A binder to an exposed sheet of β-strands has to cover nonpolar side chains while leaving the neighbouring charges and backbone groups with partners or with water. This problem arose on a DUF4362 domain-containing protein from Desulfitobacteriaceae, where the site mixed aromatic, aliphatic and charged residues. The binder was a nanobody, numbered here sequentially rather than by an antibody scheme.

Target sequence: MSLTACSALFPYYSSNKAIENGDVVVSGSKIYNIDKLDKFIDSINRGEKTKVQIDKYNIKNNPAMYIIEFDGKLLSYSFARPSDDDSKDILAGVNPEIEKASREENEDGINYYLTDNRGVKTCIFTVPK

Starting nanobody: QVQLVESGGGLVQSGDSLRLSCTASGRTSGFFLMGWYRQAPGKRRELVADIYLSGIANYADSVKGRFTISRDNTKDTVYLQMNSLKPEDTAVYYCNALSLRLVEFYWGKGTQVTVSS

Folding the sequences together gives this model.
Amino acid sequence: MSLTACSALFPYYSSNKAIENGDVVVSGSKIYNIDKLDKFIDSINRGEKTKVQIDKYNIKNNPAMYIIEFDGKLLSYSFARPSDDDSKDILAGVNPEIEKASREENEDGINYYLTDNRGVKTCIFTVPK
Amino acid sequence: QVQLVESGGGLVQSGDSLRLSCTASGRTSGFFLMGWYRQAPGKRRELVADIYLSGIANYADSVKGRFTISRDNTKDTVYLQMNSLKPEDTAVYYCNALSLRLVEFYWGKGTQVTVSS
Repeated sequence: MSLTACSALFPYYSSNKAIENGDVVVSGSKIYNIDKLDKFIDSINRGEKTKVQIDKYNIKNNPAMYIIEFDGKLLSYSFARPSDDDSKDILAGVNPEIEKASREENEDGINYYLTDNRGVKTCIFTVPK
Repeated sequence: QVQLVESGGGLVQSGDSLRLSCTASGRTSGFFLMGWYRQAPGKRRELVADIYLSGIANYADSVKGRFTISRDNTKDTVYLQMNSLKPEDTAVYYCNALSLRLVEFYWGKGTQVTVSS
């Protein structure tokens, strides 16, 4: 019928569905399922295969999404922004072996780190104060 | 607000070199990944090179051996040394940066590189 109805048929991954699926969801100032990131950290420290998906919703409720996958030794990163098809980046590259994961609180908030076998410490997520 | 500012583009002849730089301004705290993409008229934007916070770099096949990416993490700056330039390298070059901690992907406004034969 209407062409406006056709535009409403684009696939949409709502924040409610993301929360139900167990993704870590950032929506406004709220963060849901942060326990999934804590579990991801624990699995890395045990050397166990694991992954986590983190979805950040803006005012338009159109998420930026990234997945971190650990195969027991190396990490794979995928980052996508649905508003720009060219920004569906596969961040699969040669990464140093991960030695540990940690969480630390500072004046910015609670920070989640991955530390590689060269001692390089990467902050993968911040829960702000 | 984070802004990426590119410099170093221009018009050069085949075989020449150029060095691009891109500095992040605003509240920054080290980007997981910084890099360069390019877009020629009528073509899709393509990755040229990127470099992780760790210093590990990746290159498109078309630029391997000619281009070198590097970064200065104390200045949140990424560089692209482009040697042995070819007319096929003509494009707008865009800086990008990824902050995992904020779940944000940033783009610069681009700098034109034109290589005449």

All structures and binding outcomes were computed, and none was measured. Each trial modified the best design so far, called the parent.

Trial 1 combined Arg27→Tyr, Leu53→Ser, Ser54→Met and Leu102→Asn. Arg27 had no lasting contact, Leu53 grazed target Lys121 and Thr122, and Ser54 lay against target Val120. Backbone hydrogen bonds joined Ser54 to target Arg118 and Leu102 to target Lys56. The predicted consequence was weakened binding, and the parent stood. Ser53 hydrogen-bonded to target Thr122 and Met54 met target Pro96 and Thr122, but the binder shifted and Val103 left target Phe79, possibly outweighing the gains.

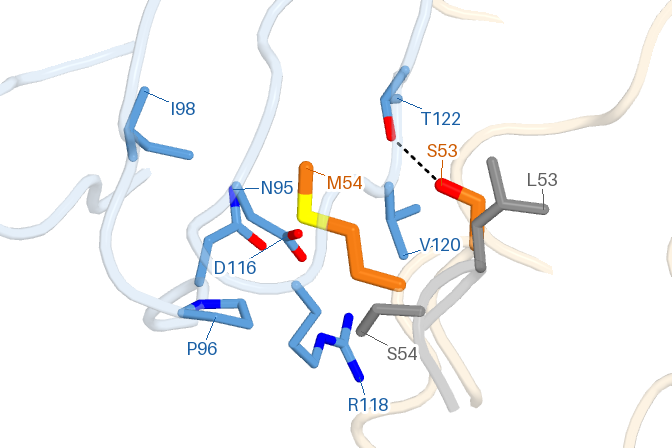
Ser54→Met and Leu53→Ser are shown with old side chains in gray, new ones in orange and target residues, including Pro96, Arg118 and Thr122, in blue. Dashes in these pictures mark polar contacts in a single prediction; only those that persist from model to model count as bonds in the text.

Trial 2 made Leu100→Phe and Arg101→Ala in CDR3. Leu100 rested on target Tyr66 and Ile124, while Arg101 touched target Cys123 and hydrogen-bonded to target Thr126. Once both substitutions were in the sequence, predicted affinity was lower, and neither was kept. Phe100 additionally reached target Tyr77, but Ala101 lacked the hydrogen bond, a plausible cost.

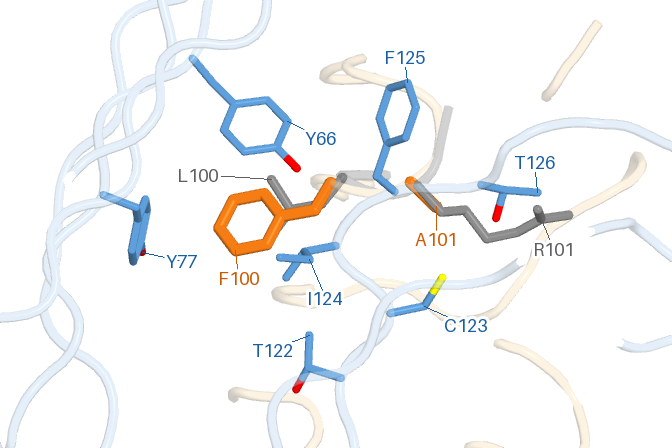
Leu100→Phe and Arg101→Ala are shown beside target Tyr66, Tyr77, Ile124 and Thr126.

Trial 3 paired Phe32→Leu, at a CDR1 position touching target Tyr77 and Thr122, with Arg101→Asn, beside target Cys123 and Thr126. With these, computed affinity stayed about where it was, and the parent was retained. Leu32 still met target Tyr77 and Asn101 still bonded to target Thr126, suggesting that smaller residues could fill both roles.

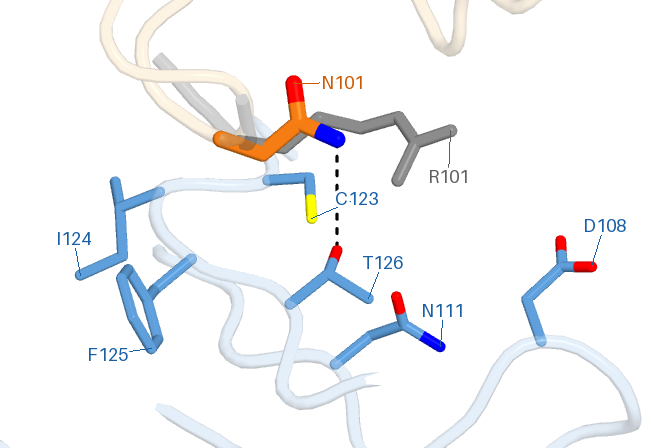
Arg101→Asn is shown with target Cys123, Phe125 and Thr126.

Trial 4 introduced Leu98→Phe, where leucine touched target Phe79, and Arg101→Gln, where arginine bonded to target Thr126. The variant's predicted affinity increased, and it became the parent. Phe98 met target Tyr66, and Gln101 kept the bond to target Thr126 while also pairing with its backbone. The binder shifted, bringing Phe32 and Leu33 onto target Phe79. Either the aromatic packing or the backbone pairing could have helped.

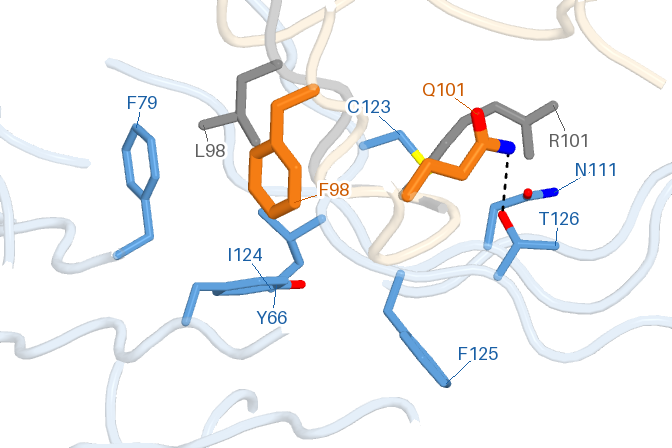
Arg101→Gln and Leu98→Phe are shown with target Tyr66, Phe79 and Thr126.

Trial 5 made Leu33→Glu and Asp50→Glu. Leu33 lay on target Phe79, and Asp50 formed a salt bridge with target Arg81. Benchmarked against the parent, the variant ranked far lower for predicted binding and was discarded. No reliable complex emerged. A carboxylate may have been costly to bury against an aromatic ring, or the longer acid may have misaligned the salt bridge.

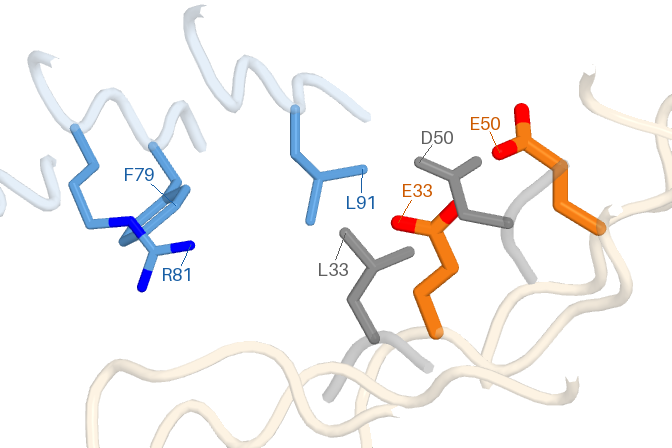
Leu33→Glu and Asp50→Glu are shown near target Phe79, Arg81 and Leu91.

Trial 6 changed CDR2 with Ser54→Gly and Ile56→Asn. Ser54 only brushed target Leu91, and Ile56 rested on target Val94. The substitutions left the modelled hold on the target tighter, and both were carried forward. Gly54 lay lightly against target Arg118 and Val120. Asn56 stayed on target Val94 and hydrogen-bonded to the backbone of target Gly93, so its amide may have satisfied a polar group that isoleucine could not.

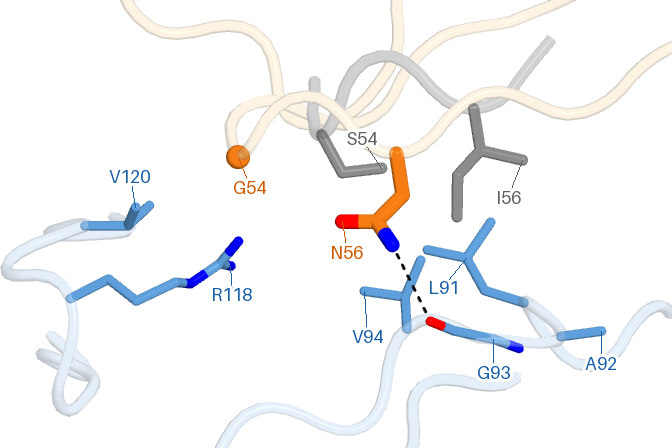
Ile56→Asn and Ser54→Gly are shown with target Gly93, Val94 and Arg118.

Trial 7 combined Phe32→Leu, Leu53→Arg, Gly54→Asn and Phe98→Tyr. In this parent, Phe32 touched target Tyr77 and Leu91, Leu53 target Val120 and Thr122, and Phe98 target Tyr66 and Phe79, while Gly54 made only glancing contact. The consequence was weakened binding in the prediction, and the parent stood. Arg53 and Asn54 gained backbone hydrogen bonds with target Lys121 and Arg118, respectively. However, Tyr98 lost target Tyr66 and Asn56 its bond to target Gly93, perhaps a poor exchange.

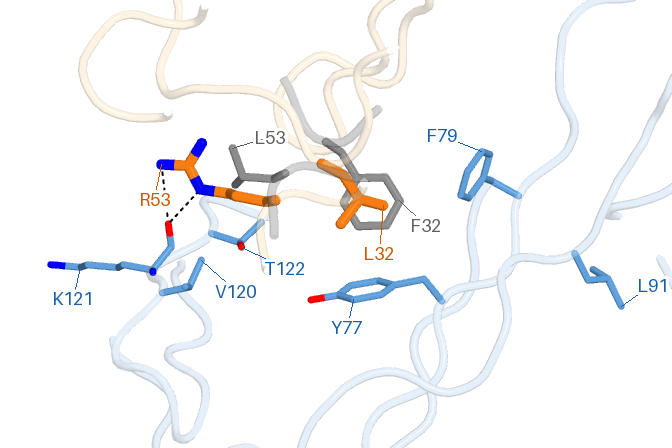
Phe32→Leu and Leu53→Arg are shown with target Tyr77, Phe79 and Lys121.

Trial 8 made Asn56→Glu, Asn58→Pro, Phe98→Lys and Leu100→Val. Asn56 bonded to target Gly93, Asn58 skimmed target Arg81, and Phe98 and Leu100 together covered target Tyr66, Tyr77, Phe79 and Ile124. Once these substitutions were in place, expected affinity was far lower, and they were dropped. The binder could not be placed with confidence. Lysine's charge in the aromatic patch was one plausible cause among several.

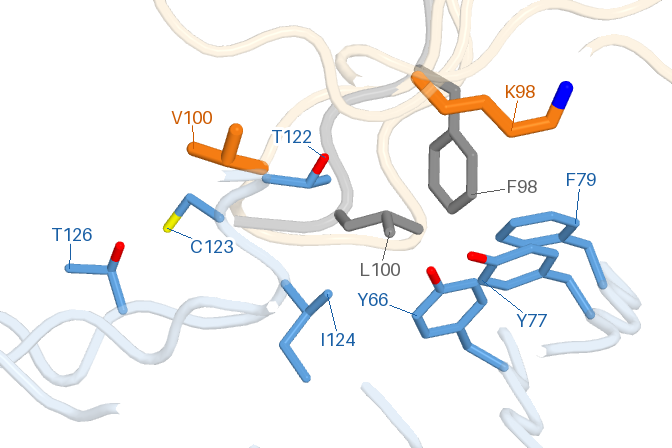
Leu100→Val and Phe98→Lys are shown near target Tyr66, Tyr77, Phe79 and Ile124.

Trial 9 paired Phe32→Gln with Phe105→Leu. Phe32 lay against target Tyr77 and Leu91, and Phe105 against target Pro82. With this pair, predicted affinity fell sharply, and the parent remained. No dependable binding geometry was found, perhaps because a polar amide was a poor replacement for the ring at position 32.

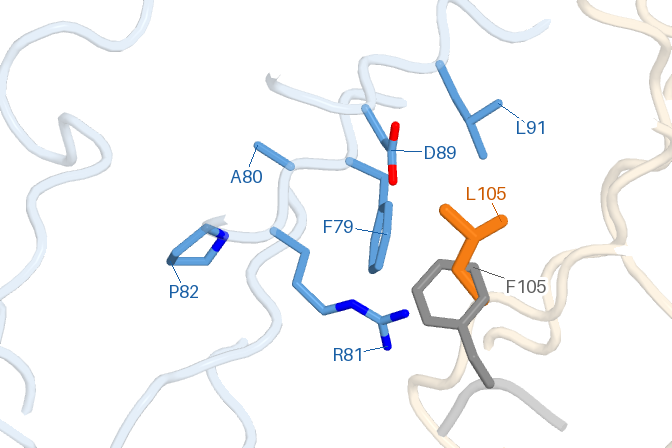
Phe105→Leu is shown near target Phe79, Arg81 and Pro82.

Trial 10 combined Phe32→Tyr, Leu33→Pro, Leu53→Val and Leu100→Phe. The CDR1 pair covered target Tyr77, Phe79 and Leu91, Leu53 met target Val120 and Thr122, and Leu100 supplemented its packing with a backbone hydrogen bond to target Tyr66. The variant's computed affinity decreased greatly, and it was set aside. Tyr32 moved to target Thr122, Pro33 to target Tyr77, and Phe100 spread onto target Phe79. The bond to target Tyr66 and the Asp50 salt bridge disappeared, suggesting that the altered shapes seated the binder less well.

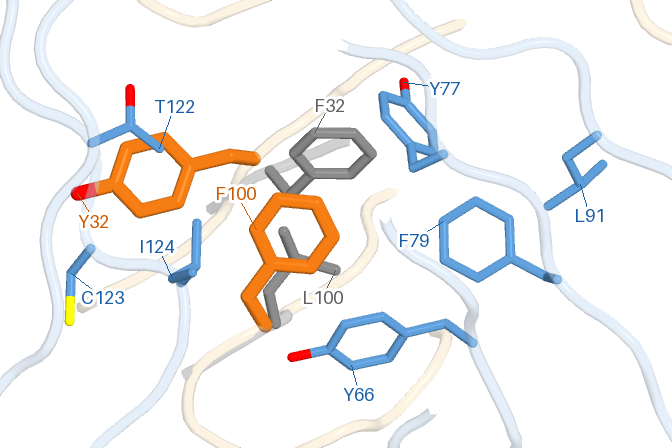
Leu100→Phe and Phe32→Tyr are shown with target Tyr66, Tyr77, Phe79 and Thr122.

Trial 11 made Phe32→Ile and Phe98→Gly, replacing rings that between them touched target Tyr66, Tyr77, Phe79 and Leu91. Compared with the parent, the variant ranked far lower for predicted binding and was rejected. In a shifted complex, Ile32 retained only target Tyr77, and Gly98 made no persistent contact. Lost nonpolar burial was the likely cost.

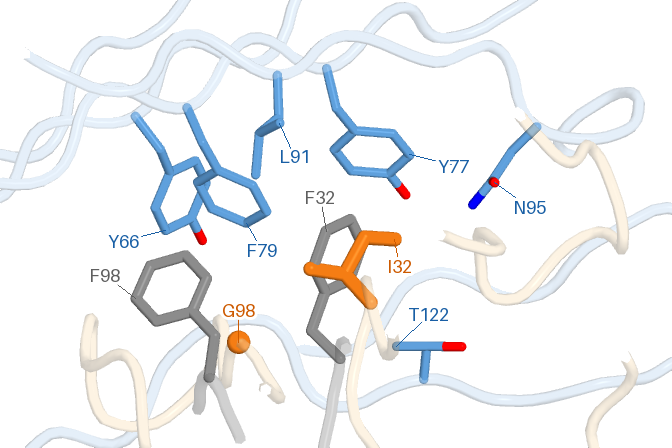
Phe32→Ile and Phe98→Gly are shown with target Tyr66, Tyr77, Phe79 and Leu91.

Trial 12 introduced Phe32→Arg and Leu100→Phe, where both original residues touched target Tyr77. This left the modelled hold far looser, and the parent stood. No trustworthy complex was obtained, but a buried charge at position 32 or crowding at position 100 could have been responsible.

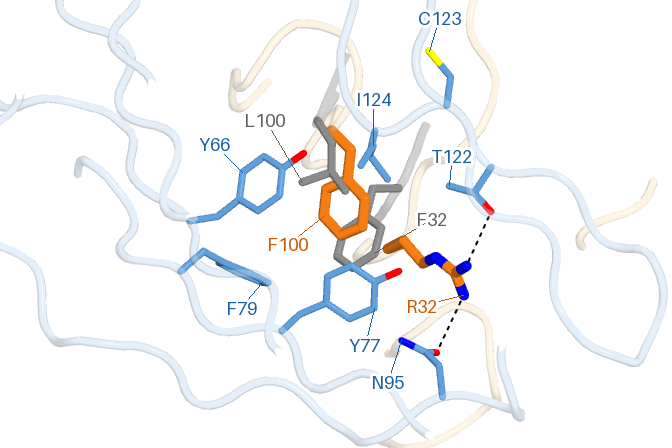
Leu100→Phe and Phe32→Arg are shown near target Tyr66, Tyr77 and Ile124.

Trial 13 paired Phe32→Tyr, beside target Tyr77 and Leu91, with Glu104→Gln, where glutamate formed a salt bridge with target Lys56. The predicted consequence was greatly weakened binding, and neither substitution was kept. The binder shifted, Tyr32 moved to target Val94, and Gln104 found no stable partner. Both the added hydroxyl and the missing charge may have contributed.

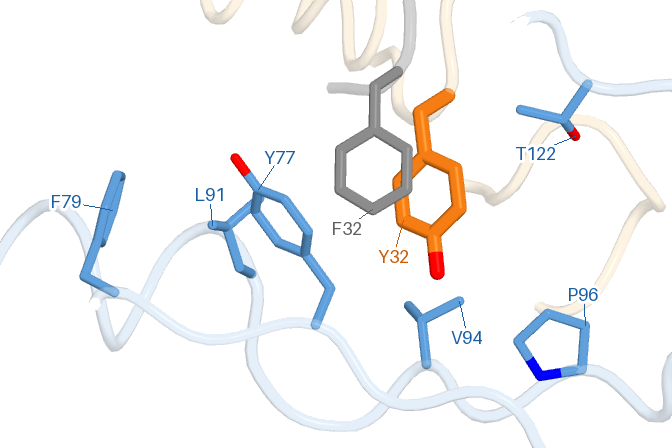
Phe32→Tyr is shown with target Tyr77, Leu91 and Val94.

Trial 14 made Asn56→Ser and Gln101→Arg, replacing hydrogen-bond partners of target Gly93 and Thr126, respectively. Once both were present, predicted affinity was lower, and the parent was retained. Arg101 preserved the bonding to target Thr126, whereas Ser56 lost steady contact altogether, making position 56 the likelier source of the decline.

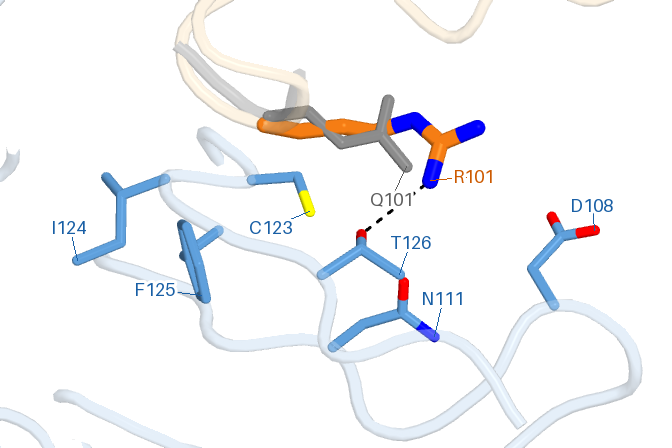
Gln101→Arg is shown with target Cys123, Phe125 and Thr126.

Trial 15 combined Leu33→Asn, Tyr52→Phe, Phe98→Leu and Phe105→Leu. Leu33 touched target Phe79, Tyr52 target Leu91 and Val94, Phe98 target Tyr66 and Phe79, and Phe105 target Pro82. With these substitutions, predicted affinity rose, and the variant became the parent. The binder resettled, with Asn33 just grazing target Tyr77 and Phe52 against target Tyr77, Val94 and Asn95. Leu98 covered target Tyr77, Phe79 and Leu91, while Leu105 met target Phe79, Asp89 and Leu91 and made a backbone hydrogen bond to target Arg81. A closer collective fit of nonpolar side chains probably outweighed the loss of the Asp50 salt bridge.

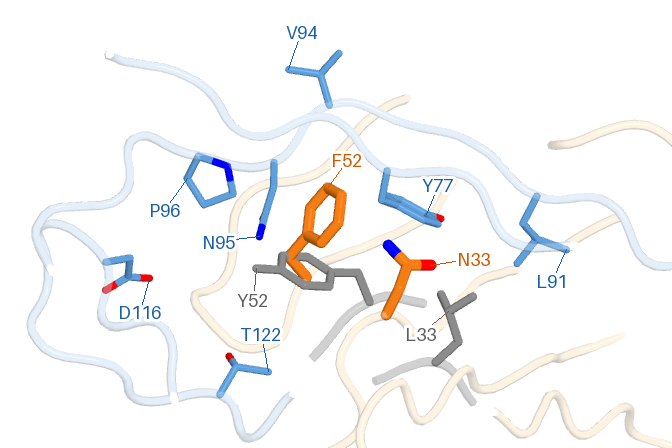
Tyr52→Phe and Leu33→Asn are shown with target Tyr77, Val94 and Asn95.

Trial 16 made Phe32→Tyr, Leu53→Ile, Gly54→Arg and Leu98→Pro. Phe32 and Leu53 shared target Thr122, Gly54 had a backbone bond to target Arg118, and Leu98 covered target Tyr77, Phe79 and Leu91. The variant's expected affinity decreased steeply, and it was discarded. No convincing complex was modelled. Proline may have distorted CDR3, or Arg54 may have been repelled by target Arg118.

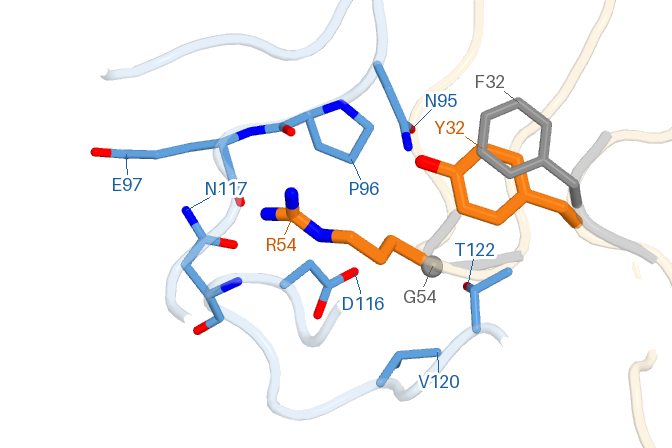
Phe32→Tyr and Gly54→Arg are shown overlaid on the parent's pose, near target Asn95, Pro96, Val120 and Thr122.

The best design came from trial 15 and was predicted to bind far better than the starting nanobody. It carried Leu33→Asn, Tyr52→Phe, Ser54→Gly, Ile56→Asn, Arg101→Gln and Phe105→Leu, with position 98 back at leucine.

Final nanobody: QVQLVESGGGLVQSGDSLRLSCTASGRTSGFFNMGWYRQAPGKRRELVADIFLGGNANYADSVKGRFTISRDNTKDTVYLQMNSLKPEDTAVYYCNALSLQLVELYWGKGTQVTVSS

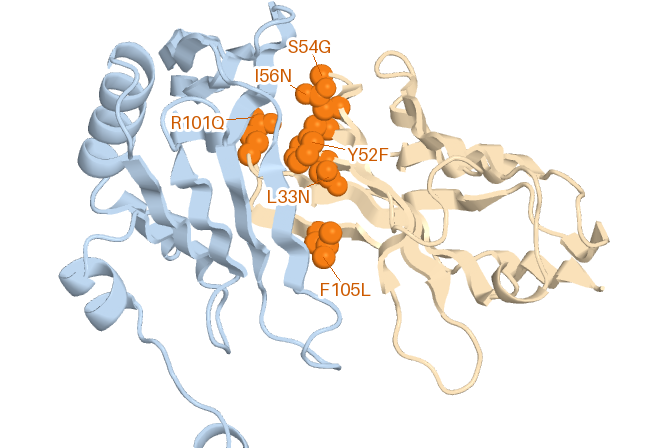
The final complex is shown with the target in pale blue, the binder in pale orange and side chains that differ from the start as orange spheres.

The predictions favored nonpolar cover for target Tyr66, Tyr77, Phe79 and Leu91, supplied in the confidently modelled final complex by binder Phe32, Phe52, Leu98, Leu100, Val103 and Leu105. Fit appeared to matter more than size, since position 98 accepted leucine or phenylalanine according to its neighbours. Around this core, they favored Leu53 against target Val120 and Thr122, a small residue at position 54 beside target Arg118, and Asn56, which ended against target Pro96. They also favored a hydrogen-bonding side chain at position 101 for target Thr126 and an acid at position 104 for target Lys56.

Because substitutions always came in groups, individual effects remained inferences. On that basis, the predictions favored keeping leucine at position 100, avoiding charged or polar side chains, including tyrosine, at positions 32 and 98, and avoiding glycine or proline at position 98.